Scientist: A tyrosine on one of the target's strands offers the binder both a ring to lean on and a hydrogen bond. The target is the Miro domain of mitochondrial Rho GTPase 1 from Schizosaccharomyces pombe.

Its sequence is: RNVFLCFVVGSKSCGKTALLSSFINNNTNRLTPNTVVNSVEFQSTQRYLVLSEIGETDLDILAEPKSLEACDILCLLYDSSNPNSFSFIANLLNLYPDLQKIPCVFAATKADLDRQQQRYPVQPDEFTKQLGLPSPTHISTAAIWNTSKEFFIQLAESAQY

The starting 65-residue minibinder is: MKELLAARRRVVDGIVVVEVDSIDVDTGEESTHRLDAPDEFGDRSNLTIAQNAFLANRAIREALQ

In silico complex, binder last:
Amino acid sequence: RNVFLCFVVGSKSCGKTALLSSFINNNTNRLTPNTVVNSVEFQSTQRYLVLSEIGETDLDILAEPKSLEACDILCLLYDSSNPNSFSFIANLLNLYPDLQKIPCVFAATKADLDRQQQRYPVQPDEFTKQLGLPSPTHISTAAIWNTSKEFFIQLAESAQY
Amino acid sequence: MKELLAARRRVVDGIVVVEVDSIDVDTGEESTHRLDAPDEFGDRSNLTIAQNAFLANRAIREALQ
């Protein structure tokens, strides 16, 4: 099995759309404004990620059992330069605990900017540790040789089986 | 073994479709697979974000089999 569906979730302006755009070379693999596809090479095999951006107006998708069943991996983004951005995804996981049944990767965007302490009772590194997950991966579309490719490999590797 | 060349969404006769171009790397043969939005989606001309994601994912899996 080599094609995986990933929902990309995060607050407004955290970099969801920029991440999707950095994954593709041009618009030929952009199926909608919110959905792109491309390949990653992992251990000499091709894997394909379908990335679908879930905006703040579409969060009800995350409560739909059929949508969660089809989702192979969650990509949970916050903006490392915005101190209010981590609480969005942390509160979302608390509100929809079934999301914790899906493999997920946390990422802190805008790593080229000054990192801010997050306004949440637990900082992101401790939050992910409490879930038994790796610390958030820090990524930037501006600083660039290019944690983005390695990040997409991380997503494909973390996808179910 | 097939590899993805391109994927695109279109609307054909009021139905959303996903087309996927692939190449068999062993033979060099290129092909295009098309998957139409199924009747179960209801309004097949205006899909939700989840429905677009499902259609794309399925179309690509079928094309690369």

Colleague: That is target Tyr48, touched by the binder's first strand and its helix. All structures and outcomes here are computational estimates, not measurements.

Scientist: Does L5N+F54D favour or disfavour binding?

Colleague: It slightly favours predicted binding and becomes the parent sequence. In the binder's helix, Phe54 touches target Leu5, Ser67 and Ala70, whereas Asp54 keeps only Ala70. Binder position 5 grazes the target either way, so these contacts don't explain the gain.

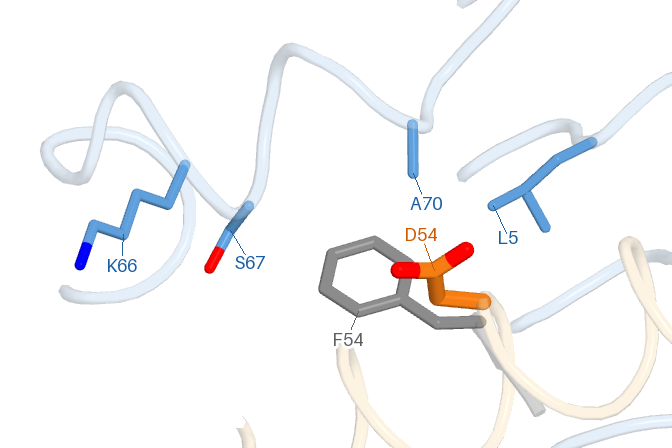
F54D near target Leu5, Ser67 and Ala70, with the old side chain gray, the new orange and target residues blue. Only one of the repeated predictions is pictured each time, with dashes for its possible hydrogen bonds; some don't hold up in repeat predictions, and the text doesn't count them.

Scientist: Does D54W+A56F+N57V damage binding?

Colleague: No, predicted binding is stable, and the parent stays. Binder Phe56 gains target Leu31, Thr32 and Thr35, and Val57 trades target Leu5 for Val50, but Trp54 finds no steady partner. Gains and losses may cancel.

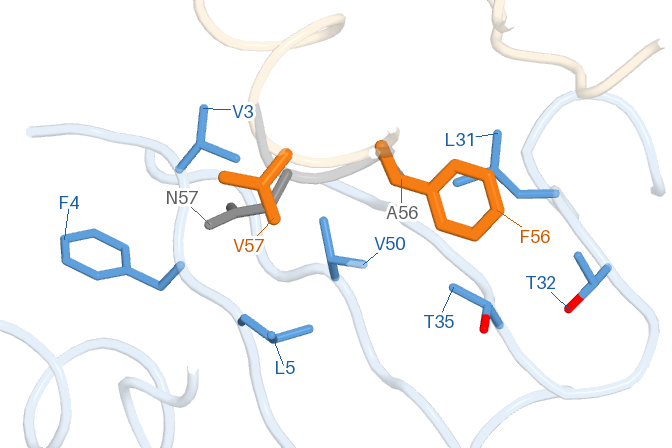
N57V and A56F near target Leu5, Leu31 and Val50.

Scientist: Would you say V18G binds more poorly than the parent, or not?

Colleague: Yes, it is predicted to. The binder's second strand loses its contact with target Leu31, though glycine's tendency to destabilise strands may matter more.

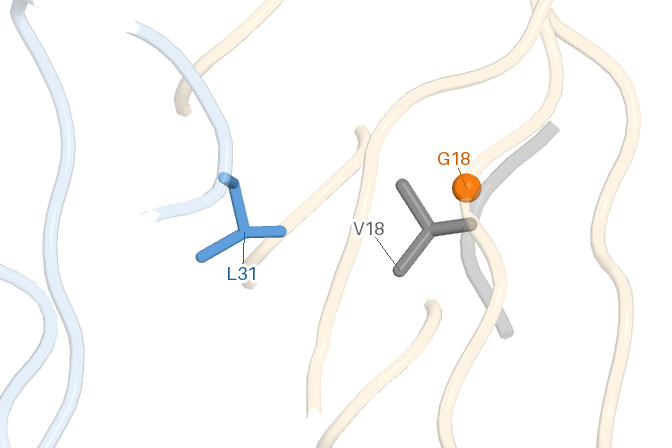
V18G near target Leu31.

Scientist: Which direction does affinity move with I49W+I60F?

Colleague: Sharply downward, in the prediction. In the parent's helix, Ile49 meets target Asn34, Asp58 and Ile61, and Ile60 meets target Val3 and Val37. The candidate cannot be placed reliably, perhaps because one or both rings are too bulky.

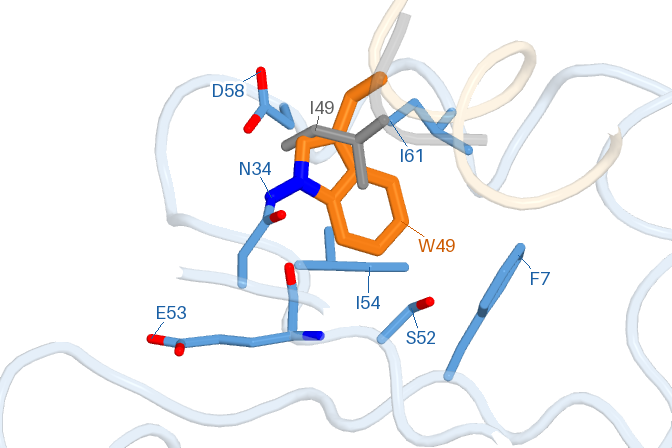
I49W near target Asn34, Asp58 and Ile61.

Scientist: Is R9V+I49F+N52T an upgrade?

Colleague: No, a large predicted downgrade. Binder Phe49 reaches more of the target, including Phe7 and Ile54, but Val9 and Thr52 nearly let go of target Leu31 and Thr32. The ring may pry the binder off that loop.

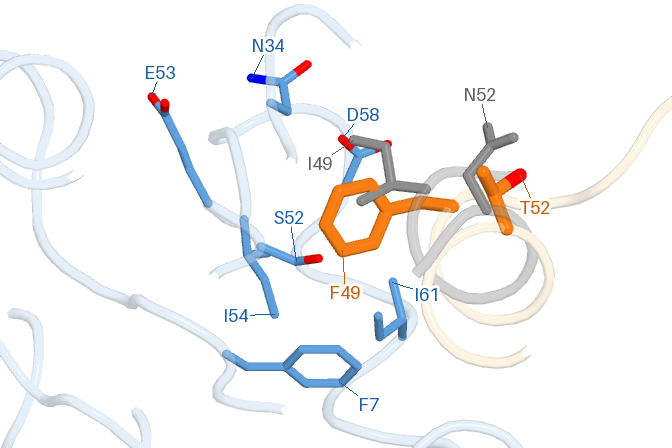
I49F and N52T near target Phe7, Ile54 and Ile61.

Scientist: Is E3S+N57Q tighter or looser than the parent?

Colleague: Neither; computed affinity is similar. Binder Gln57 leaves target Leu5 and hydrogen-bonds to target Asp72 and the Val3 backbone, while Ser3 stays marginal. Packing lost elsewhere may offset the new bonds.

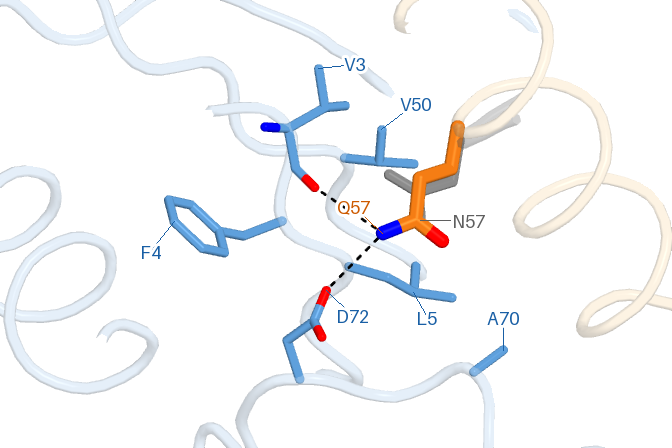
N57Q near target Val3, Leu5 and Asp72.

Scientist: Does N52Q+A53Y+I60G favour or disfavour binding?

Colleague: It strongly disfavours predicted binding, leaving no trustworthy pose. Binder Ala53 lies against target Leu5, where tyrosine may not fit, and Gly60 removes a hydrophobic side chain. Gln52 could also disturb the contact with target Thr32.

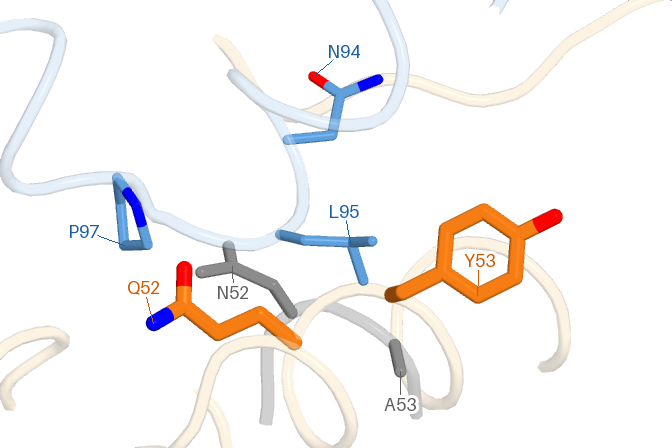
A53Y and N52Q near target Asn94, Leu95 and Pro97, with the old binder laid onto the new pose.

Scientist: Does E3S+A6H+R8V damage binding?

Colleague: No, modelled binding holds. These first-strand binder side chains at most brush the target, before or after, which probably explains their tolerance.

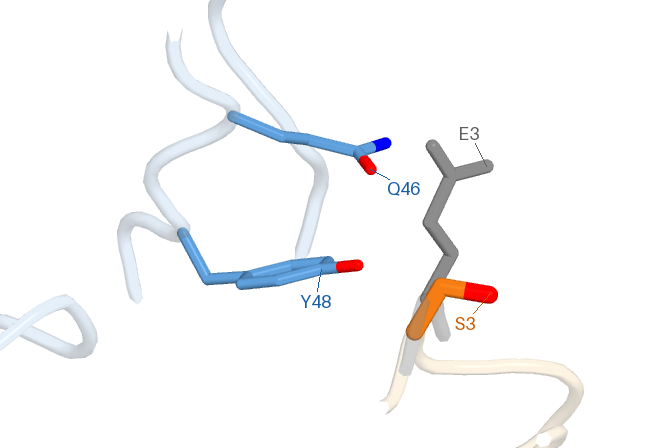
E3S near target Gln46 and Tyr48.

Scientist: Is it true or false that A7S+R9F+A53W binds more poorly?

Colleague: True, far more poorly by prediction, with no dependable pose. The parent's Ala7 and Arg9 both touch target Leu31, so either mutation could matter, but another large ring replacing binder Ala53 suggests crowding.

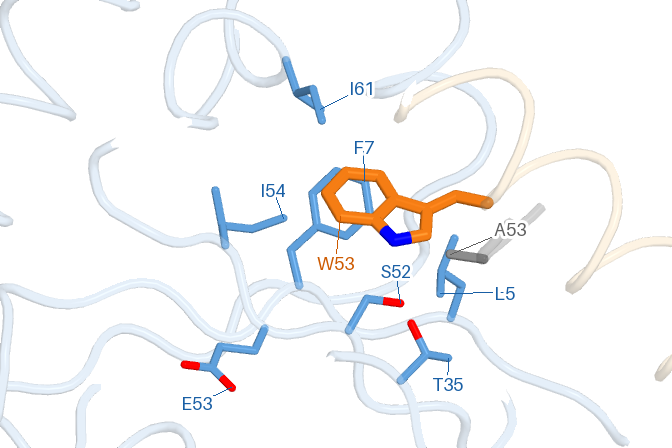
A53W near target Leu5, Phe7 and Thr35.

Scientist: Which way does affinity move with E3T+R61D?

Colleague: Slightly downward, as modelled. Binder Arg61 forms a salt bridge with target Asp72 and a hydrogen bond to the target's Val3 backbone. Asp61 loses both and may repel that aspartate, though it still touches Val3. Binder position 3 remains peripheral.

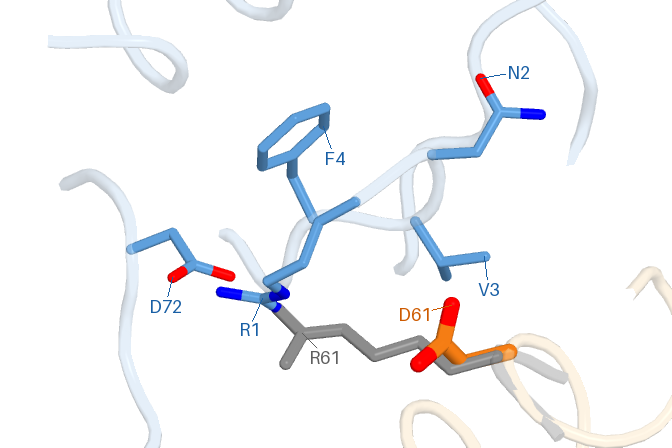
R61D near target Arg1, Val3 and Asp72.

Scientist: Is A6D+R9F+D36E an upgrade?

Colleague: More of a predicted sidegrade. Binder Phe9 keeps target Leu31 and adds Thr32, so a ring can apparently replace arginine's long hydrocarbon stem. Binder Asp6 and Glu36 make little or no contact.

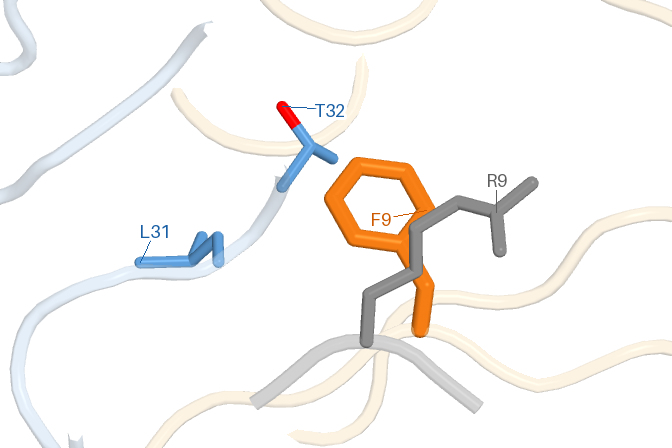
R9F near target Leu31 and Thr32.

Scientist: Is N57R tighter or looser than the parent?

Colleague: Tighter in the prediction, and it becomes the parent sequence. Binder Asn57 rests against target Leu5. Arginine keeps that, adds target Val3 and Ala70, hydrogen-bonds to the Ala70 backbone and forms a salt bridge with target Asp72. Its reach and positive charge seem to suit this patch.

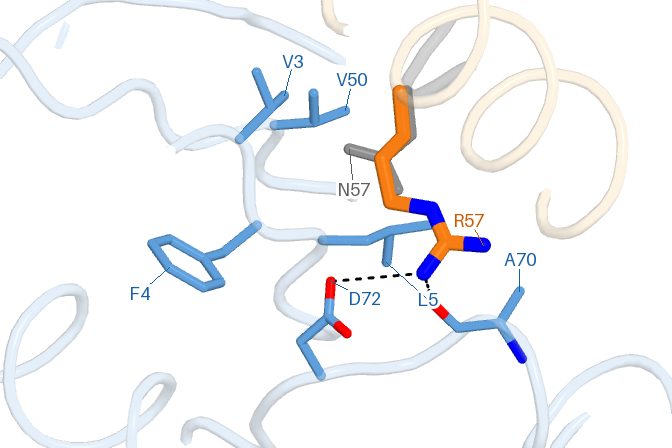
N57R near target Val3, Ala70 and Asp72.

Scientist: Does L4M+R57A+I60V favour or disfavour binding?

Colleague: It favours predicted binding, and all three mutations enter the parent sequence. Binder Met4 keeps leucine's contacts with target Val37 and Tyr48. Binder Val60 keeps target Val3 and swaps Val37 for Tyr48, while Ala57 gives up arginine's bonds. Smaller side chains might seat the helix better, but the contacts don't explain the gain, and no single mutation can be credited.

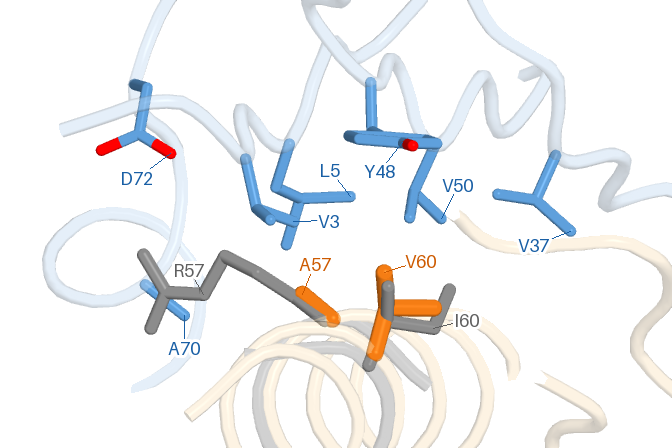
R57A and I60V near target Val3, Tyr48 and Asp72.

Scientist: Does R8Q+A57M+V60W damage binding?

Colleague: It does; predicted binding suffers badly, and the pose becomes uncertain. Binder Arg8 and Ala57 only skim the target, whereas Val60 sits against target Val3 and Tyr48, where tryptophan plausibly lacks room.

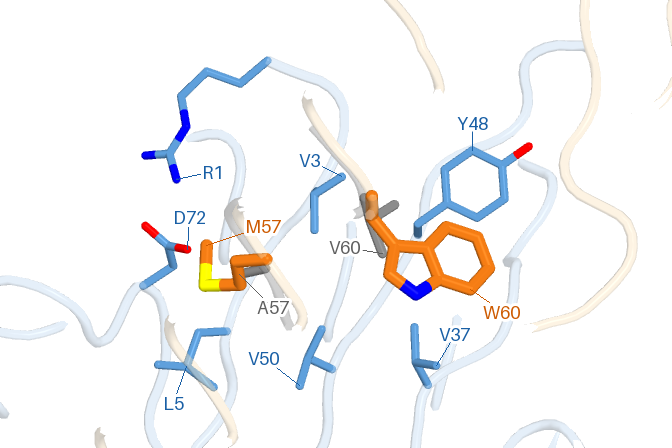
A57M and V60W near target Val3, Val37 and Tyr48.

Scientist: In your opinion, does I49H+L64I bind more poorly, or not?

Colleague: No, expected binding is comparable, and the parent stays. Binder His49 retains isoleucine's partners and hydrogen-bonds to target Asn34, Ser52, Asp58 and the Glu53 backbone. Binder Ile64 keeps target Tyr48 and adds Val3. The new bonds may merely repay the cost of stripping water from polar groups.

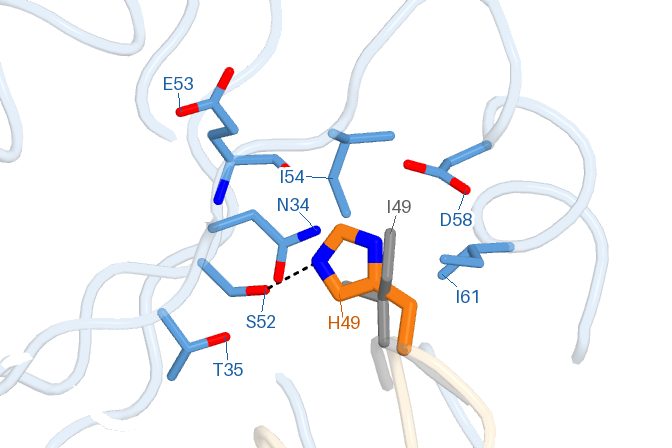
I49H near target Asn34, Ser52 and Asp58.

Scientist: Where does affinity go with R9Q+E30L+I49V?

Colleague: Downward, by prediction. Binder Gln9 still touches target Leu31, and position 30 stays out of contact. The shorter Val49 loses target Ile61, but some neutral candidates lose that contact too, so it is at best a partial explanation.

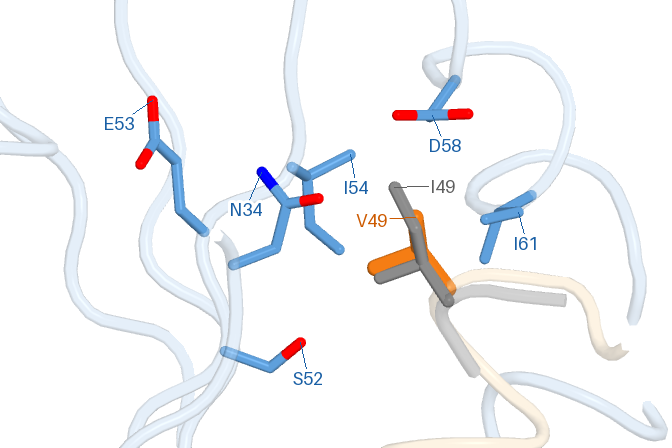
I49V near target Asn34, Asp58 and Ile61.

Scientist: Is D54Y+V60F+L64W an upgrade?

Colleague: No, a large computed downgrade. Binder Tyr54 adds hydrogen bonds to target Lys66 and Ser67, Phe60 adds target Val37, and Trp64 adds target Asn2. Meanwhile, binder Glu3, Met4 and Ala50 each lose a partner. The rings may distort the fit, though the contacts alone don't account for such a drop.

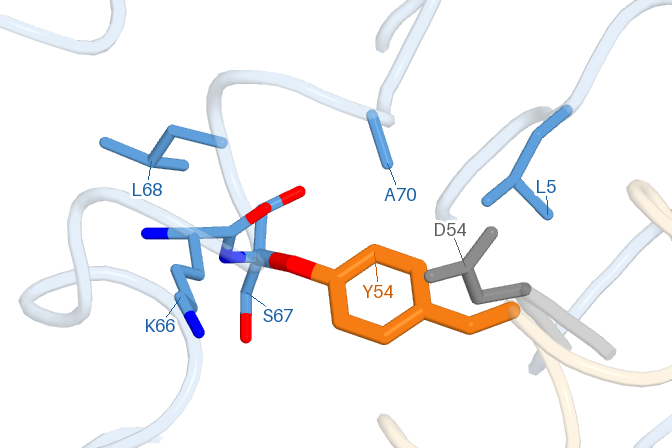
D54Y near target Lys66, Ser67 and Ala70.

Scientist: Which candidate is best overall?

Colleague: The one carrying L4M+L5N+F54D+N57A+I60V relative to the start. It is predicted to bind far better than the starting design, with a confidently modelled interface.

Its sequence is: MKEMNAARRRVVDGIVVVEVDSIDVDTGEESTHRLDAPDEFGDRSNLTIAQNADLAARAVREALQ

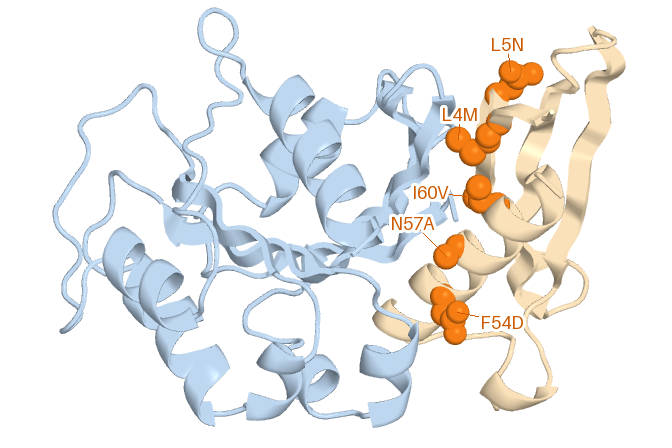
The final complex, with the target pale blue, the binder pale orange and side chains differing from the start as orange spheres.

Scientist: What does this target want from a binder?

Colleague: The predictions favour a helix with modestly sized side chains facing the target. On the binder, that means isoleucine or histidine at 49 beside target Asp58 and Ile61, alanine at 53 against target Leu5, and valine at 60 against target Val3 and Tyr48. Leucine or isoleucine at 64 also covers that tyrosine, and binder Arg61 pairs with target Asp72, apparently for a small benefit. At binder position 57, arginine beats asparagine, yet alanine serves alongside Met4 and Val60.

In the binder's strands, the predictions favour keeping a hydrophobic residue at 4, with its backbone bond to target Tyr48, a side chain at 9 that reaches target Leu31, and valine over glycine at 18. They disfavour large aromatic rings at 49, 53 and 60, although those always come with other mutations. Extra contacts alone are a poor guide to predicted affinity.